The target was a DUF3303 domain-containing protein from unclassified Chlamydiota.

Target sequence: MKTLLFATFLKPGMLNAYKQFTAEITGPRKAEYKELLKRYGLKTVKVWHENLAGKDYVMIVHDAEDDALERLKNWISSTHPFDLWFGDHLNKCYEKFPEPSHLLFKFDLGN

Starting minibinder: QLKKLSPKQRKGLEAMMREMEYVKKQLEENDSLLGEGETKEEVLARYYEFYSNMFYFFYLKDEEQ

Backbone model:
């Protein structure tokens, strides 16, 4: 199990569209979103929004299977219409394709 | 400044090309992928940009990391 962080600025004016997208995947299309998460080894999703220097910034955090990044490569050959819809809606909102962040350090208090 | 693609990179490019054909078929058969006032050409361009970035990140960016 590992943590993946994706972060990007939204295109100007896209915050409401992005919120509507997140409402869609957690509401009416929730079952399809769960199947997408399972396909790519993503166990949880948390999204934070910040306004940084007048621009909307979003941070997407997953608890993920160790092979999730390898499985994400398969999106480029997906035959699921939901994956097409999902990727298109993200691409409409994101200023640029979010690459996964590199973990700088990890420190666990326990054990 | 395109270089020759490795066998793995070529497979990734072929996967992207097949995916773009699948997208074209879906746009022909399923109008729900088009938003109000969008043309198929505009939507195809967005998908192409998305999959091209994905191909770059997974197959062209330095795999040594």
């Amino acid at each position: 199990m590992k943590t993946l962080l994706f972060a990007t600025f939204l295109k100007p004016g896209m915050l409401n569209a992005y919120k509507q997208f997140t409402a869609e995947i957690t509401g009416p299309r929730k079952a399809e979103y769960k199947e997408l998460l399972k396909r790519y080894g993503l166990k949880t999703v948390k999204v934070w929004h910040e306004n940084l220097a007048g621009k909307d910034y979003v941070m997407i955090v997953h608890d993920a299977e160790d092979d999730a990044l390898e499985r994400l490569k398969n999106w480029i050959s997906s035959t699921h219409p939901f994956d097409l819809w999902f990727g298109d809606h993200l691409n409409k909102c994101y200023e640029k394709f979010p690459e996964p962040s590199h973990l700088l350090f990890k420190f666990d208090l326990g054990n | 400044q395109l270089k020759k693609l490795s066998p793995k990179q070529r497979k990734g490019l072929e996967a992207m090309m097949r995916e773009m054909e699948y997208v074209k078929k879906q746009l022909e058969e399923n109008d729900s992928l088009l938003g109000e006032g969008e043309t198929k050409e505009e939507v195809l361009a967005r998908y192409y940009e998305f999959y091209s970035n994905m191909f770059y990140f997974f197959y062209l960016k330095d795999e040594e990391q």

All structures and binding effects were predictions from computer-modelled interfaces, not measurements.

## Round 1

The binder's second helix received F58Y and E63Q. F58 had rested against target L72 and K73, while E63 had no stable partner. Predicted affinity fell, and the starting design remained the incumbent. Y58 kept the same neighbours, Q63 stayed unengaged and binder Y59 gained contact with target I76, so the contacts did not explain the decline.

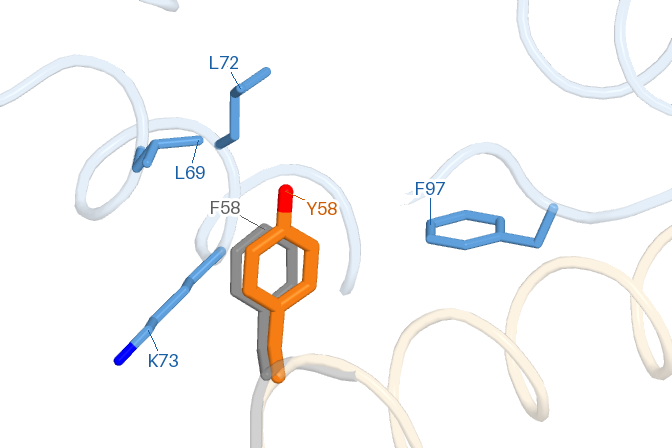
F58Y near target L69, L72, K73 and F97, with the old side chain gray, the new one orange and target residues blue. Each close-up shows one of several predicted models, with close polar atoms joined by dashes; a bond that most other predictions lack is treated as absent in the text.

## Round 2

Y47H and N53Q altered the same helix. Y47 had touched target L84 and D88 and hydrogen-bonded to the L84 backbone, and N53 had touched target F97. The pair outperformed in silico and was carried forward. H47 lost its hydrogen bond but kept both neighbours, while Q53 bonded to N91 and the F97 backbone. Binder Y51 and F55 also gained target W75 and I76, respectively. Glutamine's longer reach may have helped, though neither change was tested alone.

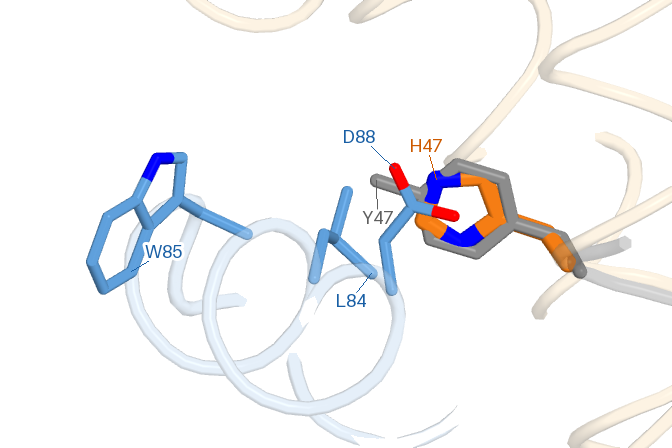
Y47H beside target L84, W85 and D88.

## Round 3

Y22L, in the first helix, accompanied F58W. Y22 had lain against target T79 and L84, hydrogen-bonding to the T79 backbone, and F58 had met L72 and K73. Predicted affinity fell sharply, and the incumbent stood. No reliable complex emerged. Leucine could not supply that bond, and tryptophan may have been too bulky.

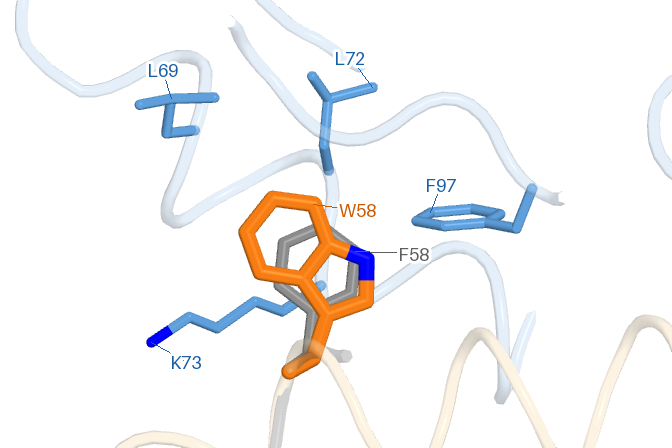
F58W with target L69, L72, K73 and F97.

## Round 4

H47T replaced the binder's ring against target L84 and D88, and F58W the one against L72 and K73. The combination was expected to hurt badly and was dropped. Its placement on the target was uncertain. Suspicion grew around W58, but the short threonine could also have left a gap.

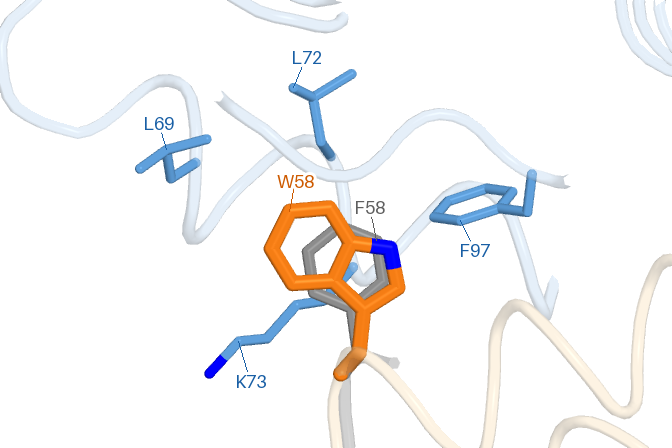
F58W among target L69, L72, K73 and F97.

## Round 5

V43A, F50L and K61L spanned the second helix. V43 had grazed target D88, F50 had covered G87, N91 and F97, and K61 had formed a salt bridge with E99. The variant underperformed severely in silico and was discarded. No dependable binding geometry was found, perhaps because an aromatic face and a charge pair were removed together.

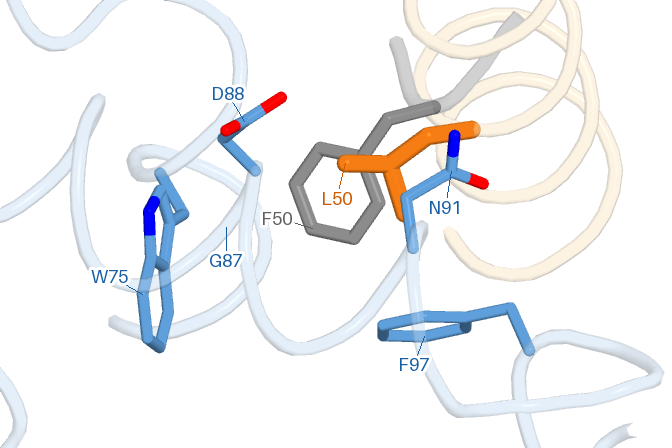
F50L near target W75, G87, D88, N91 and F97.

## Round 6

Y22F removed the hydroxyl from the binder residue bonded to the target T79 backbone, and M54S shortened a side chain lying among W75, I76 and F97. Predicted affinity fell steeply, leaving the incumbent in place. F22 touched T79, H80, P81 and L84 without the hydrogen bond, and S54 reached only F97. The lost bond and the uncovered hydrophobic patch were both plausible causes.

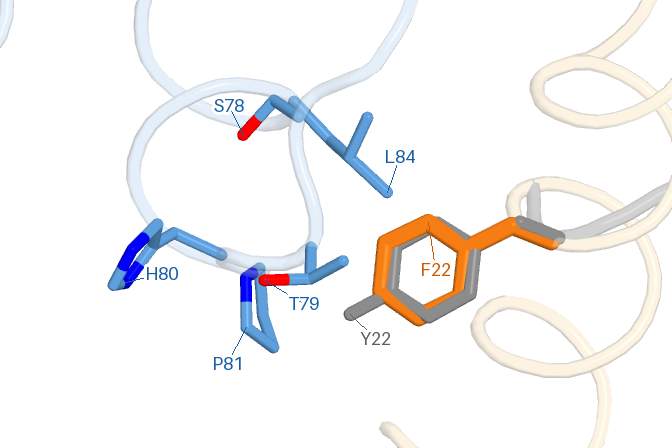
Y22F beside target S78, T79, H80, P81 and L84.

## Round 7

S32F, in the binder's connecting loop, joined Y51F and F58Q. S32 had brushed target W85, Y51 had contacted W75 and I76, and F58 had contacted L72 and K73. The set was expected to hurt greatly and was rejected. The complex could not be modelled with confidence. Polar glutamine may have suited the L72 surface poorly, but its effect was not separable.

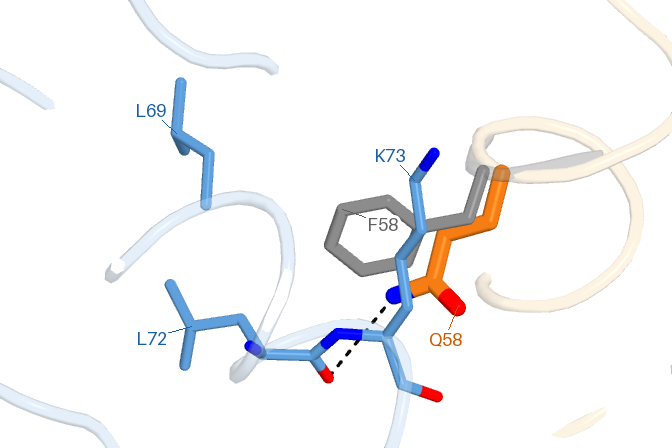
F58Q with target L69, L72 and K73.

## Round 8

Y51V and F58W changed the binder's rings facing target W75 and I76, and L72 and K73, respectively. The incumbent was retained after a large fall in predicted affinity. Valine probably offered too little surface for the hydrophobic patch. As with both earlier W58 variants, no trustworthy arrangement emerged, although W58 was never tried alone.

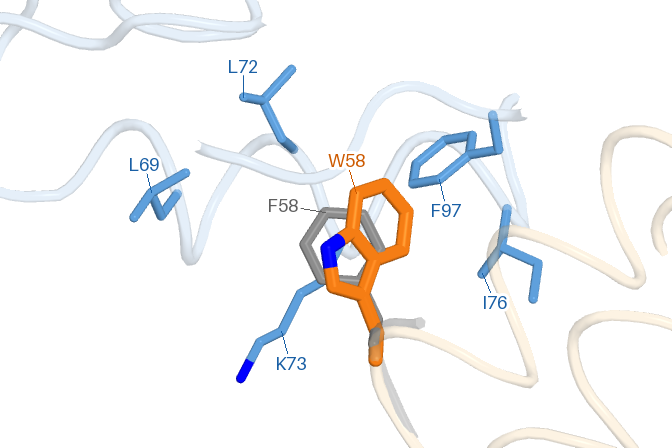
F58W near target L69, L72, K73, I76 and F97.

## Round 9

F50L and F55W altered binder residues that had touched target G87, N91 and F97, and target I76, respectively. This design underperformed in silico and was set aside. L50 no longer reached F97, and W55 found no lasting partner. Binder M16 also lost I76 and Y51 lost W75, suggesting looser hydrophobic packing overall.

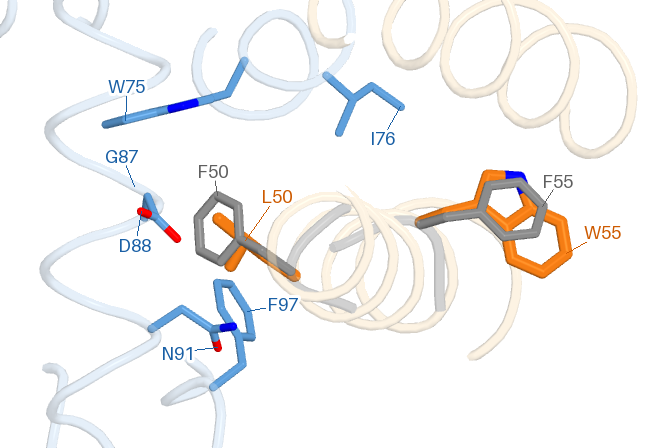
F50L and F55W with target W75, I76, G87, D88, N91 and F97.

## Round 10

M54L was paired with Y59M. Binder M54 had contacted target W75, I76 and F97, whereas Y59 had only skimmed K73 and I76. Predicted affinity fell substantially, and neither change was kept. L54 lost I76 and M59 was disengaged, although binder F50 gained W75. Unbranched, flexible methionine may have fitted position 54 better than the similarly hydrophobic leucine.

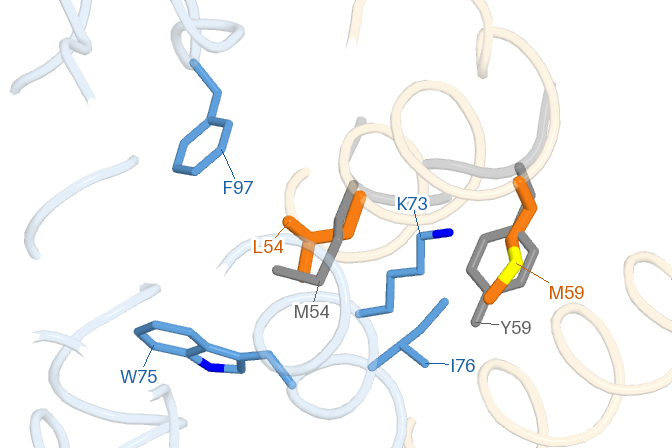
M54L and Y59M near target K73, W75, I76 and F97.

## Round 11

E19I, in the first helix, came with F57Y. E19 had run along target I76, S77 and S78, hydrogen-bonding to the S78 backbone, while F57 had covered F97, E99 and P100. The changes were expected to hurt and were not adopted. Y57 kept those neighbours, but I19 touched T79 and L84 instead of its former partners. The lost bond may have mattered, as may the separation of binder Q26, L33 and Y51 from target L84, W85 and W75, respectively.

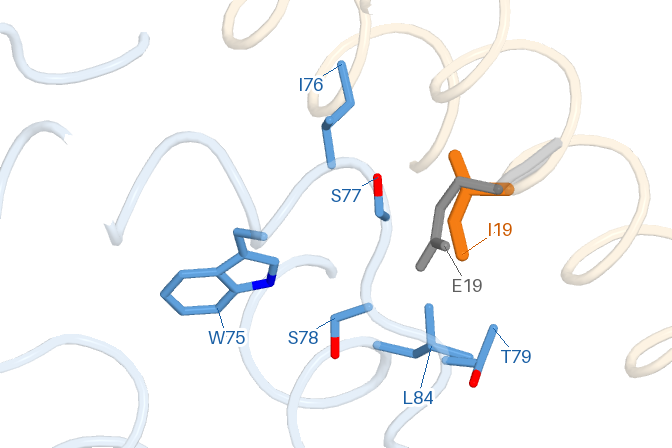
E19I with target W75, I76, S77, S78, T79 and L84.

## Round 12

E19F, F50Q and F58D replaced the binder's link to the target S78 backbone and its rings against F97 and L72. The result greatly underperformed the incumbent in silico and was abandoned. Its binding mode was unresolved. Exchanging two aromatics for polar groups probably stripped away hydrophobic contact, and F19 had no side-chain group for the hydrogen bond.

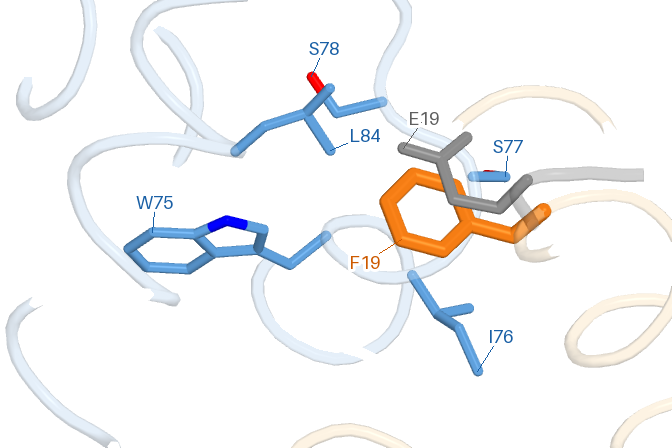
F19 in place of E19, near target W75, I76, S77, S78 and L84.

## Round 13

E19K, F55L and Y59F surrounded target I76. Binder E19 had touched it while bonding to the S78 backbone, F55 had leaned on it, and Y59 had grazed both it and K73. Predicted affinity rose, making this the incumbent. K19 kept I76 and the S78 bond, and F59 settled against K73 and I76, while L55 made only marginal contact. Despite the charge reversal, position 19 seemed to accept another long, polar-tipped side chain. Closer packing by F59 may have offset several contacts lost elsewhere, but no change was isolated.

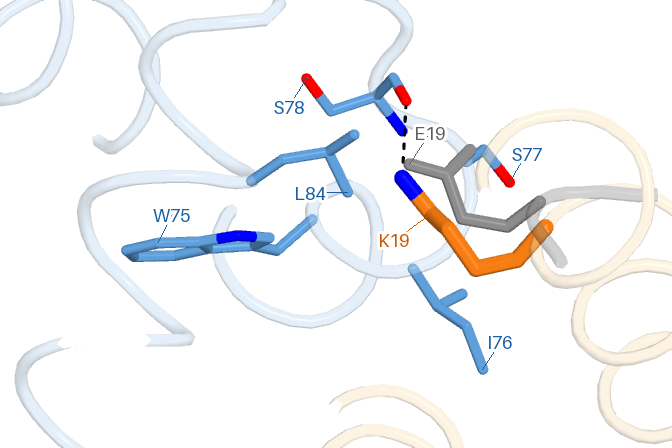
E19K beside target W75, I76, S77, S78 and L84.

## Round 14

F50N and F57W changed two binder rings that had contacted target F97. They were expected to hurt severely, and the incumbent stayed. No credible complex was obtained. Asparagine may have been too small and polar at position 50, or tryptophan too large at 57.

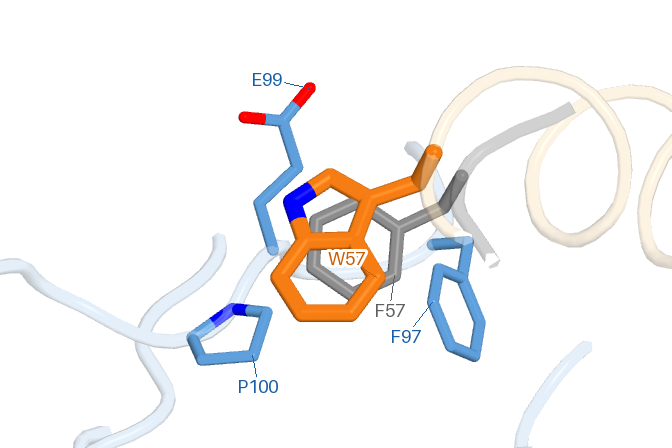
F57W with target F97, E99 and P100.

## Round 15

K8E, M16I and F57I involved both helices. K8 had sat near the similarly charged target K73, M16 had touched I76, and F57 had covered F97, E99 and P100. Predicted affinity fell, so none was retained. E8 formed a salt bridge with K73, but I16 nearly lost I76 and I57 lost P100. Poorer fit by the branched isoleucines may have outweighed the charge pairing and the contacts gained elsewhere.

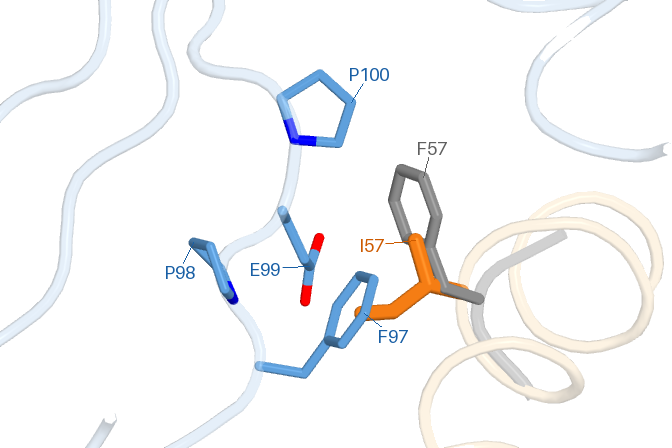
F57I near target F97, P98, E99 and P100.

## Round 16

V43I and F50L altered the binder's faint contact with target D88 and its ring over G87, N91 and F97. The pair underperformed by a wide margin in silico and was dropped. Both residues kept their neighbours, but binder Y51 lost target L84 and M54 lost I76. A flat ring at 50 may have been needed to seat the helix, consistent with the other L50 variants.

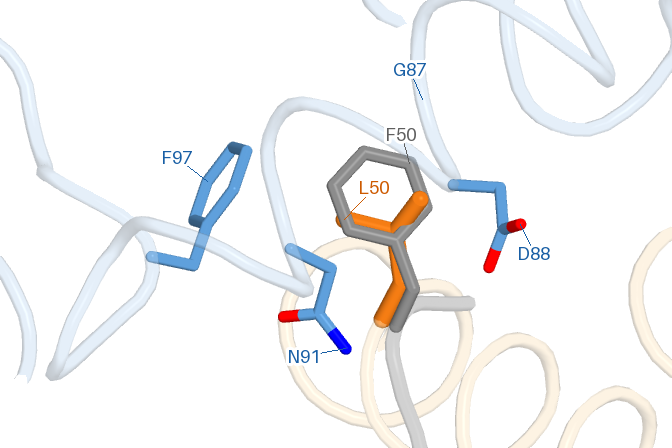
F50L beside target G87, D88, N91 and F97.

## Round 17

G35E and E38D lay in the binder's loop, where G35 had lacked a stable partner and E38 had formed a salt bridge with target K92. They were expected to help and entered the incumbent. E35 took over K92 and hydrogen-bonded to H89, while D38 disengaged. Binder L33 also gained target L84 and W85. The acid appeared better placed at 35, although the two changes were only tested together.

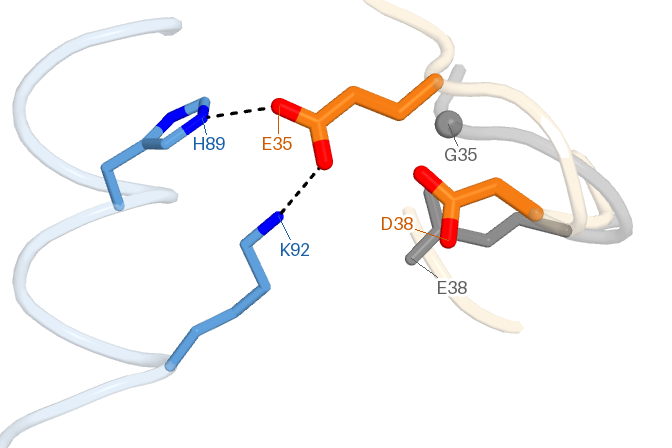
G35E and E38D with target H89 and K92.

## Round 18

K4N changed an unengaged residue near the binder's N terminus. F50Y added a hydroxyl to the ring against target G87, N91 and F97, and F57Y to that against F97 and E99. Predicted affinity fell, and the incumbent held. N4 remained free, both tyrosines kept their neighbours, and Y57 added P100. The contacts gave no clear explanation, though burying unpaired hydroxyls could have been costly.

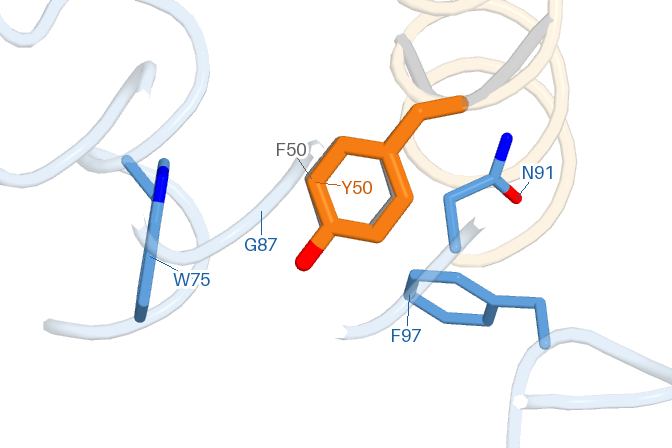
F50Y near target W75, G87, N91 and F97.

## Round 19

M54V and F57E replaced binder residues that had touched target W75, I76 and F97, and F97 and E99, respectively. The variant underperformed heavily in silico and was not kept. V54 reached only F97, as S54 had, and E57 brought a negative charge close to E99. Lost hydrophobic coverage and repulsion probably both contributed.

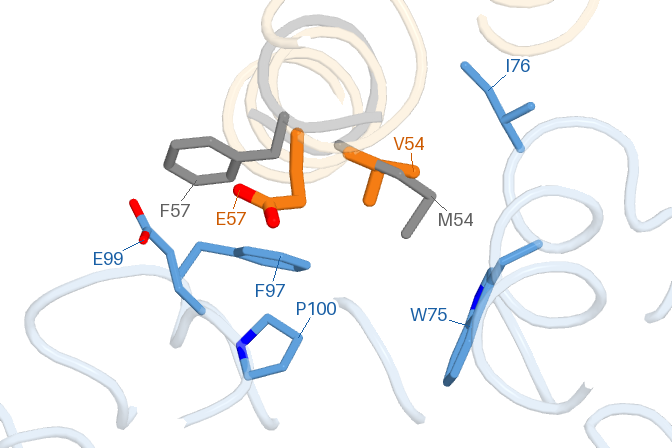
F57E and M54V with target W75, I76, F97, E99 and P100.

## Final design

The best design came from round 17 and carried E19K, G35E, E38D, Y47H, N53Q, F55L and Y59F. Its modelled interface was confident, and its predicted affinity was far above that of the starting design.

Final sequence: QLKKLSPKQRKGLEAMMRKMEYVKKQLEENDSLLEEGDTKEEVLARHYEFYSQMLYFFFLKDEEQ

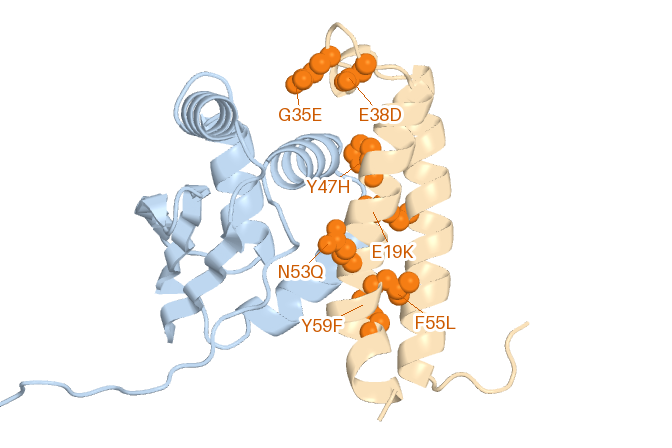
The final complex, with the target pale blue, the binder pale orange and side chains differing from the start as orange spheres.

The predictions favored a hydrophobic second helix, with phenylalanine at 50 and 57 against target F97, tyrosine at 51 against I76 and L84, methionine at 54 across W75, I76 and F97, and phenylalanine at 58 and 59 along L72, K73 and I76. Around this core they favored polar partners: binder K19 and Y22 for the target S78 and T79 backbones, Q53 for the F97 backbone, E35 for H89 and K92, and R46 and K61 for D88 and E99. Binder M16 covered target I76, while L33 and H47 flanked L84.

Because changes always came in groups, these preferences remained inferences. The predictions argued against replacing F50, F57 or F58, even with other aromatics, against shortening or branching M54, against hydrophobic replacements at 19 or 22, and against an acid facing target E99.